Mutating a minibinder against a Fusarium LAGLIDADG endonuclease

The target is a LAGLIDADG endonuclease from Fusarium, or possibly one domain of it: MTDFWQARVYDQRNLKGSHEDVHGYKCGNVGSSKFKVNSIHLRSKTFCYLYQKKDCKGSRIYVSRDVNDLHLDTVNSVLCVNNPN

The starting design is a minibinder of 91 residues: LEKLLKELMNQFDEVDEKARKEAIKDVRKDLGDKADKLVEDYFKRLRKFFKKMFRNYAKEALEYGLSKDEIKKNAKDAFAIMAEPDIVYGQ

This is the structural model for those sequences.
């Protein structure tokens, strides 16, 4: 069975360090006291919403490509889906 | 795959009808009678966009091994989350 992640969040800038997988169409809680989300890699034809609170609640930002330095205080959940275009 | 896609679009259409009616009310406050056509055109384009999204997702998810029920639930949940009226920052 191959990969089924839609995006990966990383605890260091530039897609480095440890990562956590985000599966498509499912709200994924990310991060912890030992894992602060600092960059994100998106699979081809993907967009994501990055949420301040868990369970895809609260303020969000939209990303449609890799971000090497998010500059966000907190990211606690992510929802990613495929971009048909 | 096509049967599953029809079921996904039926789920989308049920939620979309409510959202469309509410959006028409809000836009009418600002634009009056011109609102209906604008909102209908927007939701028509939105429906085409989600149909493509759901087709591609359903194909990958079935190949991965998700059940039809899981795919339907995930699509419904993701759409509800994306459709929340809260703030979308960025482009």
């Amino acid at each position: 069975m191959t990969d089924f992640w839609q995006a990966r969040v990383y605890d260091q800038r530039n897609l480095k360090g440890s990562h956590e997988d985000v599966h498509g169409y499912k709200c994924g809680n990310v991060g912890s006291s030992k894992f602060k989300v600092n960059s994100i890699h998106l699979r081809s034809k993907t967009f994501c919403y990055l949420y301040q609170k868990k369970d895809c609640k609260g303020s969000r930002i939209y990303v449609s490509r890799d971000v090497n330095d998010l500059h966000l205080d907190t990211v606690n959940s992510v929802l990613c889906v495929n971009n048909p275009n | 795959l096509e049967k599953l896609l029809k079921e996904l679009m039926n789920q989308f259409d049920e939620v979309d009808e409510k959202a469309r009616k509410e959006a028409i009310k809000d836009v009418r406050k600002d634009l009056g009678d011109k609102a209906d056509k604008l909102v209908e055109d927007y939701f028509k384009r939105l429906r085409k966009f989600f149909k493509k999204m759901f087709r591609n997702y359903a194909k990958e998810a079935l190949e991965y091994g998700l059940s039809k029920d899981e795919i339907k639930k995930n699509a419904k949940d993701a759409f509800a989350i994306m459709a929340e009226p809260d703030i979308v920052y960025g482009q």

The site is a largely hydrophobic surface made of target strand residues F47, Y49, L79 and V81, with loops contributing F4, Y25, R60 and P84. The binder lays its second and third helices across it. Every structure here is a model, and every verdict on binding is a prediction drawn from the modeled interface, with nothing measured. Each trial mutates the current lead, the best design so far, and is judged against it.

Trial 1 is Y64F, in helix 2, where the tyrosine rests against target M1 and F4. In a word, the prediction is worse. The variant cannot be placed on the target with confidence, so there are no new contacts to read. Only the hydroxyl is removed, which suggests that it matters, though no hydrogen bond is seen to explain why. The starting design stays.

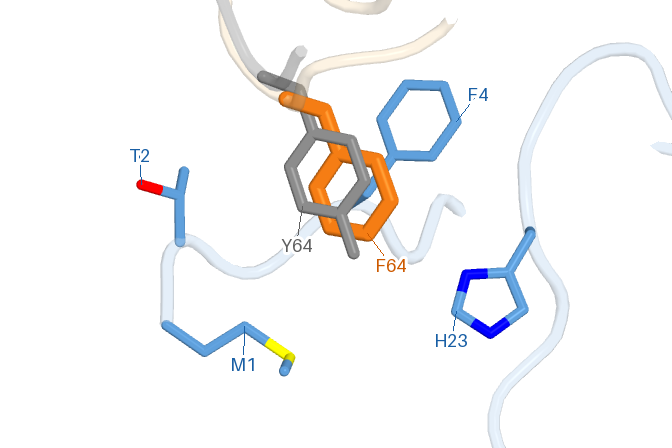
Y64F beside target M1, T2, F4 and H23, with the old side chain gray, the new one orange and target residues blue. The close-ups each come from a single predicted structure, whose polar contacts are dashed; a bond that most other predictions lack is treated as absent in the text.

Trial 2 is D26E, at a helix 1 position with no lasting contact with the target. Relative to the current lead, it seems to leave predicted complex formation unaffected. The glutamate makes no steady contact either, as one might expect of a conservative change outside the interface. Binder E84 and I87 pick up contacts around target S59 and R60 to no clear benefit, and the mutation is not kept.

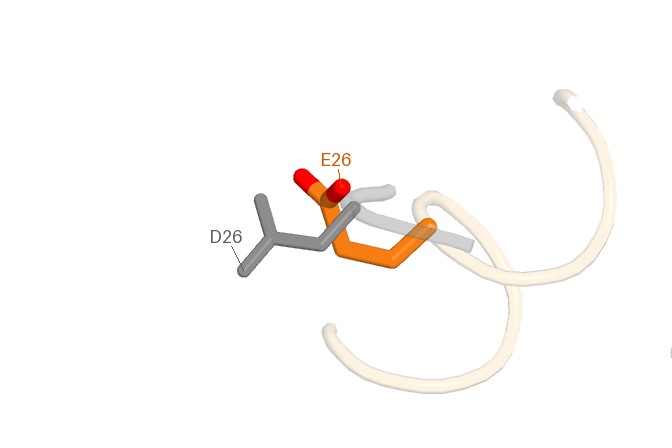
D26E, with no target residue near enough to draw.

Trial 3 combines E2K in helix 1 with L46H in helix 2. Neither original residue holds a contact with the target. This variant is predicted to bind far more tightly and becomes the current lead, so both mutations carry forward. The new side chains also stay off the target, but binder F49 now reaches target F47, and binder P85 meets target R60. A small change in how the helices sit could be responsible. The contacts offer no direct explanation, and neither mutation can be credited alone.

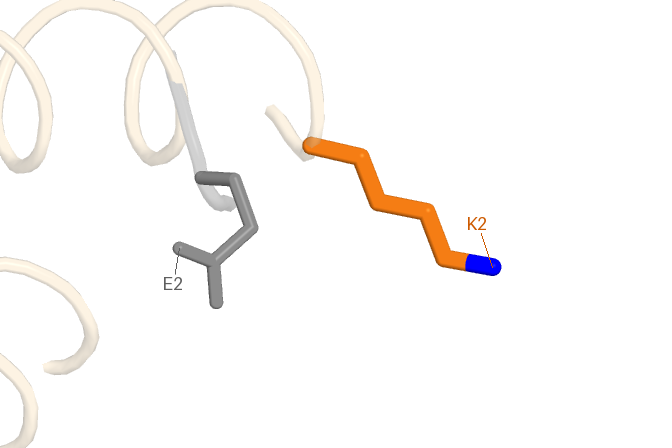
E2K, with the old binder laid onto the new pose and no target residue close enough to draw.

Trial 4 is F49I, replacing the helix 2 ring that lies against target F47 and P84. In the model, this variant performs far worse than the current lead and is dropped. Isoleucine keeps P84 but loses F47, and binder M53 and F79 come away from target Y25. Probably the short, branched side chain cannot span the same gap, and the neighboring packing rearranges.

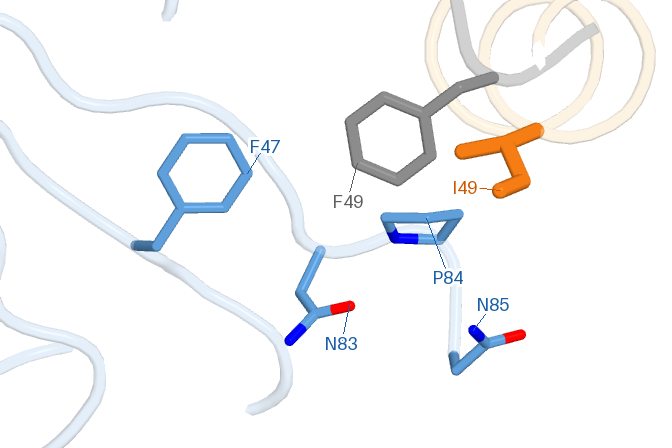
F49I with target F47, N83, P84 and N85.

Trial 5 pairs Y64F with N74L. In the current lead, Y64 touches target F4, while N74 in helix 3 lies against target K26. Predicted affinity falls sharply, and the pair is discarded. No reliable binding arrangement emerges. Leucine may be a poor replacement for a polar amide beside a lysine, but Y64F was tested alone only on the starting design, so the loss cannot be divided between them.

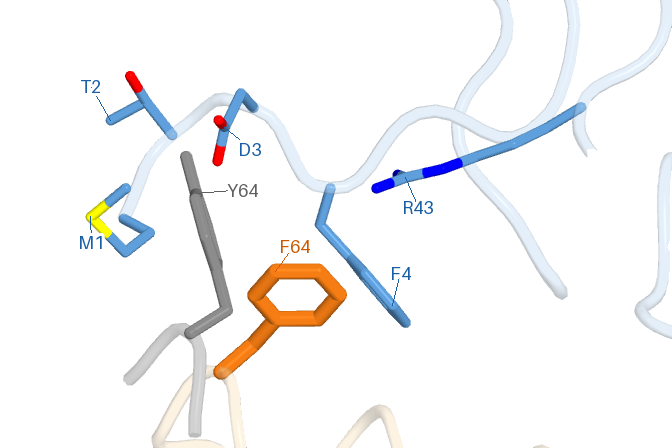
Y64F with target M1, T2, D3, F4 and R43.

Trial 6 is F49L, again at the ring that bridges target F47 and P84. The short verdict from the model is far worse, so F49 stays. Like isoleucine, leucine holds P84 and misses F47, and binder M53 and F79 again lose target Y25. Leucine is comfortable in a helix, so branching near the backbone is unlikely to be the common problem. Both results point to the reach and flat face of the aromatic ring.

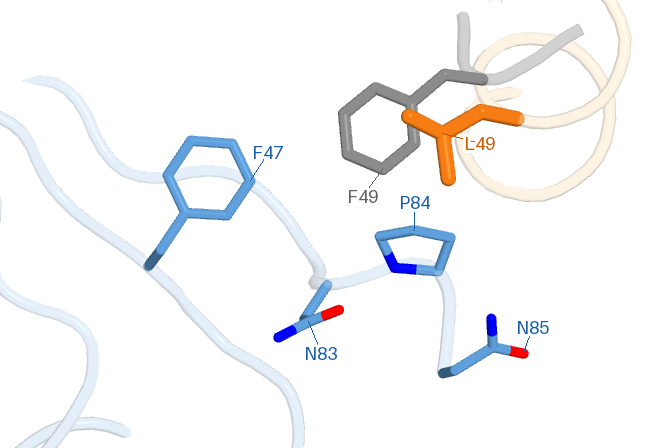
F49L with target F47, N83, P84 and N85.

Trial 7 brings N56L and M82I. N56 in helix 2 only grazes target N82 and P84, whereas M82 in helix 3 sits among target F47, Y49 and V81 and makes a backbone hydrogen bond to target R60. The pair is predicted to strongly disfavor complex formation and is not kept. Binder L56 now rests fully on N82 and P84, while I82 trades target F47 for L79 and retains its other partners. Losing contact with F47 echoes the trials at position 49 and may outweigh the added packing, though neither mutation is isolated.

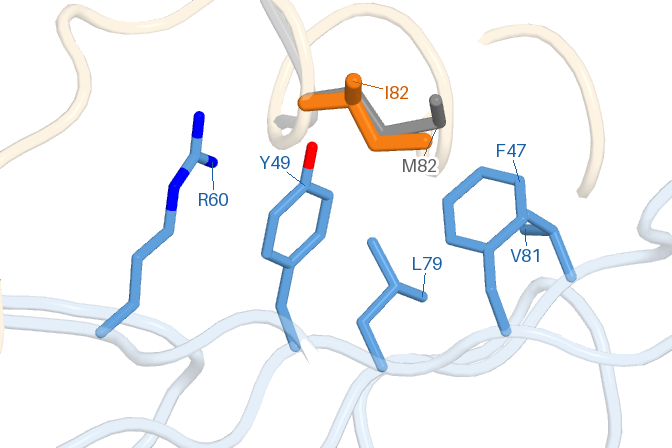
M82I among target F47, Y49, R60, L79 and V81.

Trial 8 combines M53I and P85E. M53 in helix 2 nestles against target Y25, V81 and P84, with a backbone hydrogen bond to Y25, and P85 in helix 3 touches target R60. The variant is expected to bind far less tightly, and the current lead stands. Binder I53 exchanges target V81 for N82, while E85 reaches target Y49 and forms a salt bridge with R60. Meanwhile, binder F49, A78 and M82 each lose some strand contact. The new charge pair apparently cannot make up for poorer hydrophobic seating.

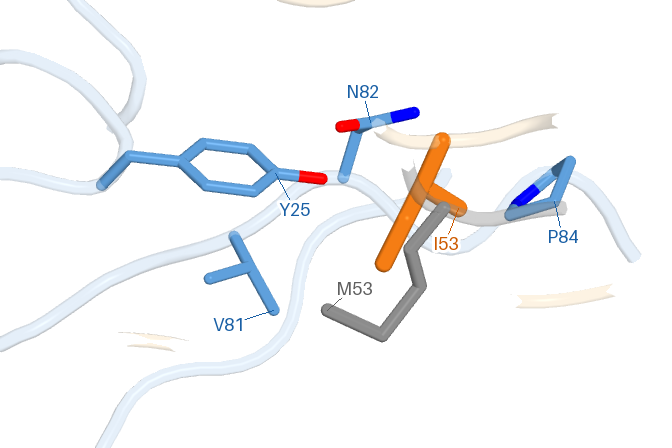
M53I with target Y25, V81, N82 and P84.

Trial 9 makes F79V and M82Y, both in helix 3. F79 leans on target Y25, and M82 contacts target F47, Y49, V81 and R60. The modeled variant fares far worse than the current lead and is set aside. Valine has no steady partner, tyrosine keeps only F47 and Y49, and the binder shifts, taking its A61 off target F4 and its A78 off target L79. A rigid ring may not fit where methionine can bend, although the lost bulk at position 79 could matter as much.

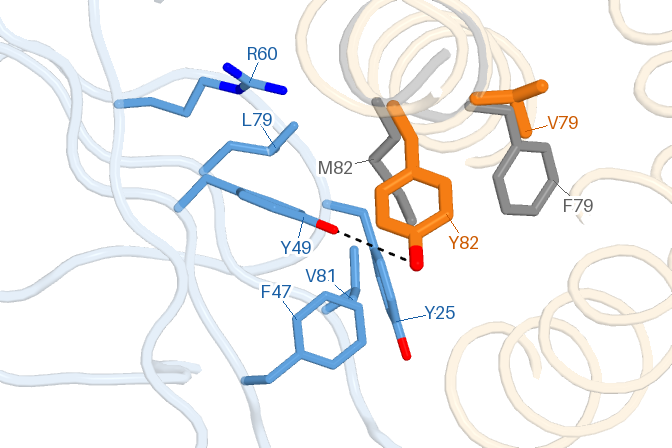
M82Y and F79V with target Y25, F47, Y49, R60, L79 and V81.

Trial 10 pairs E60D with Q91N. E60 in helix 2 lies against target F4 and forms a salt bridge with target R43, while the terminal Q91 just brushes target R60. Computed affinity drops steeply, and neither mutation is retained. Aspartate keeps F4 but loses the salt bridge, and N91 only skims target N85. The likeliest reading is that an acid shorter by a methylene cannot reach R43, though Q91N may contribute.

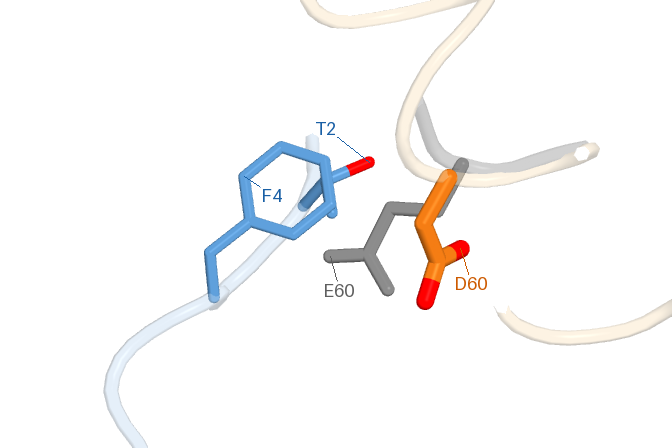
E60D near target T2 and F4, with the old binder laid onto the new pose.

Trial 11 is E60M alone, changing the same partner of target F4 and R43. Summed up briefly, the prediction is much worse, and E60 remains. Methionine preserves the F4 contact but cannot pair with arginine, and binder F79 and P85 lose their contacts with target Y25 and R60. Aspartate offers the charge and methionine roughly the length, so this position seems to need both together.

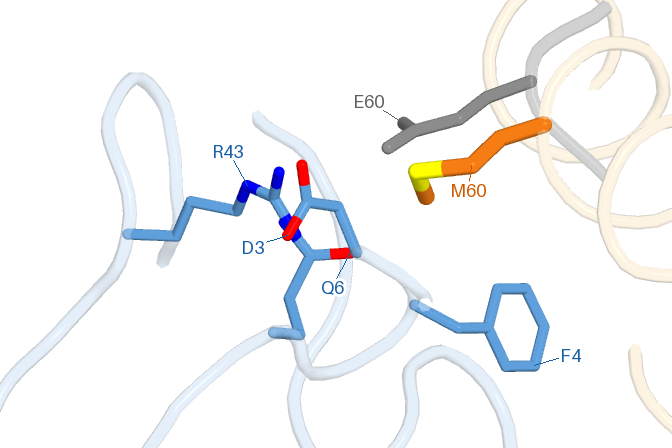
E60M with target D3, F4, Q6 and R43.

Trial 12 introduces F54T and A61V in helix 2. F54 makes only glancing contact with target Y25, and A61 sits against target F4. Relative to the current lead, the modeled complex is heavily disfavored, and the pair is dropped. The model finds no convincing placement, so any explanation is tentative. Valine may crowd F4, threonine may leave a cavity within the binder, and both are relatively poor helix formers.

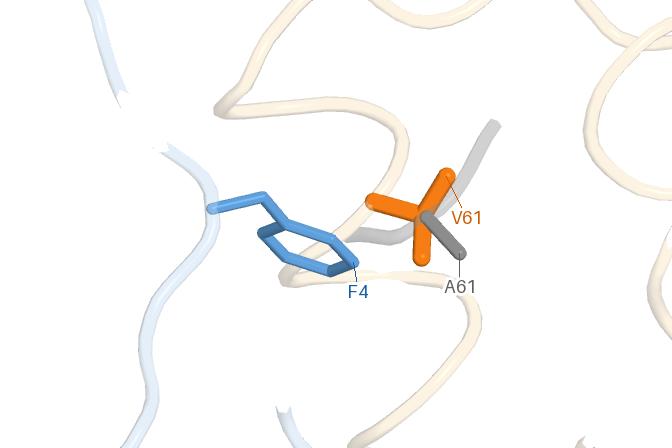
A61V beside target F4, with the variant laid onto the earlier design's pose.

Trial 13 is P85G, replacing the helix 3 proline that rests on target R60. This variant is predicted to bind more tightly and becomes the current lead. Glycine hardly touches R60, and binder M82 loses its backbone hydrogen bond to that residue, but binder Y89 now settles on target G58 and S59. Removing proline's constraint on the backbone plausibly lets the end of the helix lie along this target loop.

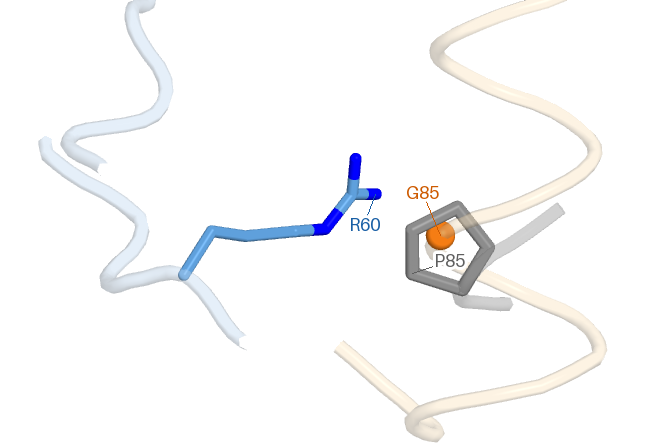
P85G beside target R60.

Trial 14 combines M53F and N74M. M53 fits against target Y25, V81 and P84, and N74 now touches both target Y25 and K26. In the prediction, the variant does far worse than the current lead and is not kept. It has no dependable bound position from which to read contacts. Phenylalanine may be too broad for the methionine's space, but this is also another loss in which N74 becomes hydrophobic, and either change could be responsible.

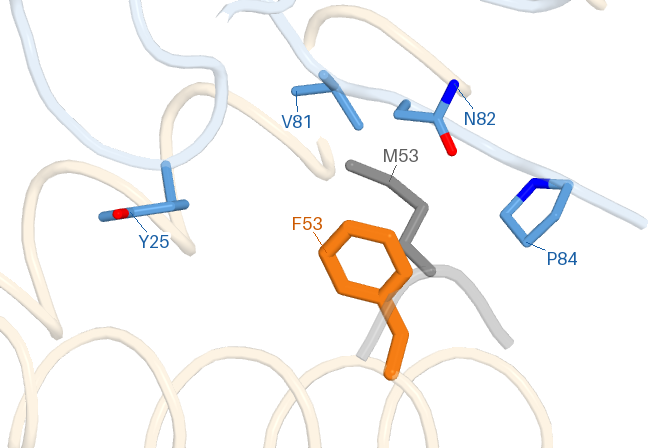
M53F with target Y25, V81, N82 and P84.

Trial 15 pairs Y64E with Q91N. Y64 covers target M1 and F4, while Q91 lightly brushes target R60 and I61. Expected affinity decreases greatly, and the current lead is unchanged. Glutamate finds no stable partner and the binder shifts, with its N91 touching target F47 and hydrogen bonding to target Y62. Other contacts form too, but binder F49 loses F47 and binder K52 loses target P84. I suspect that putting a charge on a hydrophobic patch loosens that end of helix 2, although the effect of Q91N is not separated.

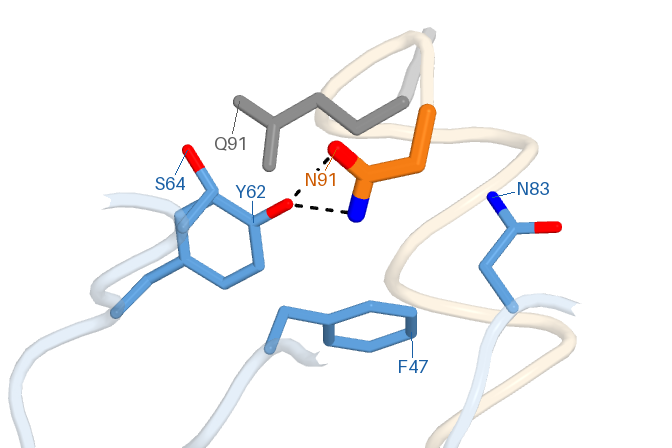
Q91N with target F47, Y62, S64 and N83, the old binder laid onto the new pose.

Trial 16 makes M53S and A78G. M53 contacts target Y25, V81 and P84, and A78 in helix 3 tucks against target Y25 and L79. Put simply, the prediction is far worse, and both are discarded. Serine hydrogen bonds to Y25 and the backbone of target N82, and glycine makes a backbone hydrogen bond with Y25, but the nonpolar packing at both positions is gone. Hydrogen bonds must compete with water, so they probably repay little of that loss.

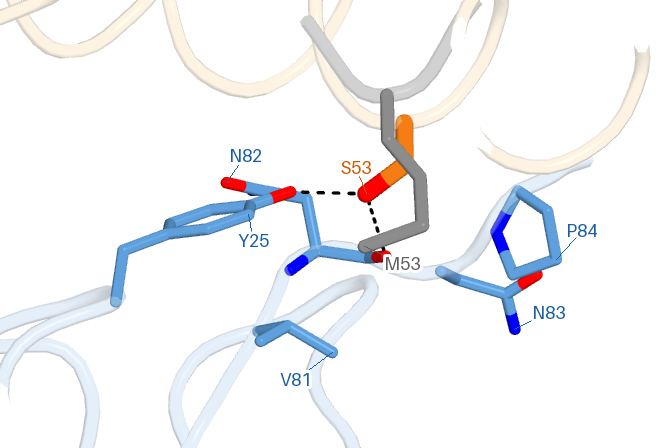
M53S with target Y25, V81, N82, N83 and P84.

Trial 17 is Y64M, at the tyrosine lying on target M1 and F4. Relative to the current lead, it is predicted to disfavor complex formation and is not kept. Methionine touches target T2 and F4, but binder A61 and L66 both lose F4. Tyrosine seems to organize this cluster in a way that hydrophobicity alone does not, and since phenylalanine also fell short, both ring and hydroxyl may count.

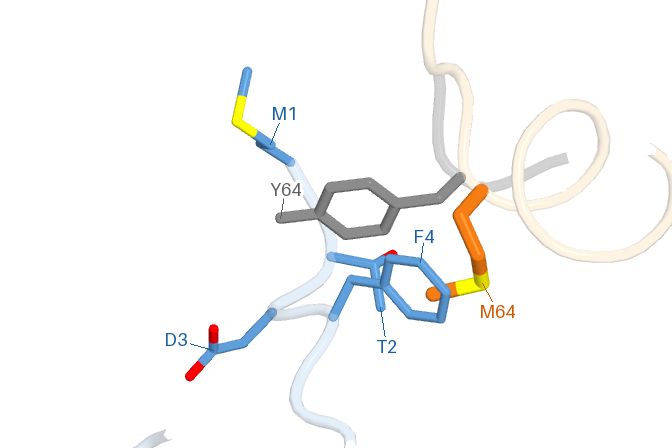
Y64M with target M1, T2, D3 and F4.

The best design comes from trial 13 and carries E2K, L46H and P85G. It has a confidently modeled interface and is predicted to bind far better than the start: LKKLLKELMNQFDEVDEKARKEAIKDVRKDLGDKADKLVEDYFKRHRKFFKKMFRNYAKEALEYGLSKDEIKKNAKDAFAIMAEGDIVYGQ

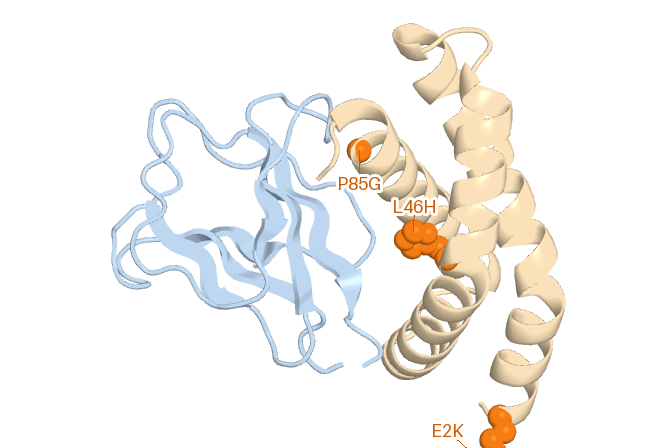
The whole final complex, with the target pale blue, the binder pale orange and the side chains that differ from the start as orange spheres.

Against this target, the predictions favor a closely fitted hydrophobic center. On the binder, that means an aromatic ring at 49 spanning target F47 and P84, flexible methionines at 53 and 82 around target V81, and Y57, A78 and F79 against target Y25. Around target F4, they favor tyrosine at binder position 64, a small residue at 61, and a glutamate at 60 long enough to reach target R43. The evidence is cleanest for binder positions 49, 60 and 64, which were mutated alone. The preferences at 53, 61, 78, 79 and 82, and for a polar N74, rest on paired mutations, and Y57 was never varied.

At the edge, the predictions favor glycine at binder position 85, with binder D86 pairing with target R60 and binder Y89 lying on target G58 and S59. They also favor binder K2 and H46 together, for reasons the contacts leave unclear. They argue against shrinking or reshaping the central side chains, against shortening or neutralizing binder E60, and against accepting a new hydrogen bond or salt bridge at the cost of hydrophobic packing.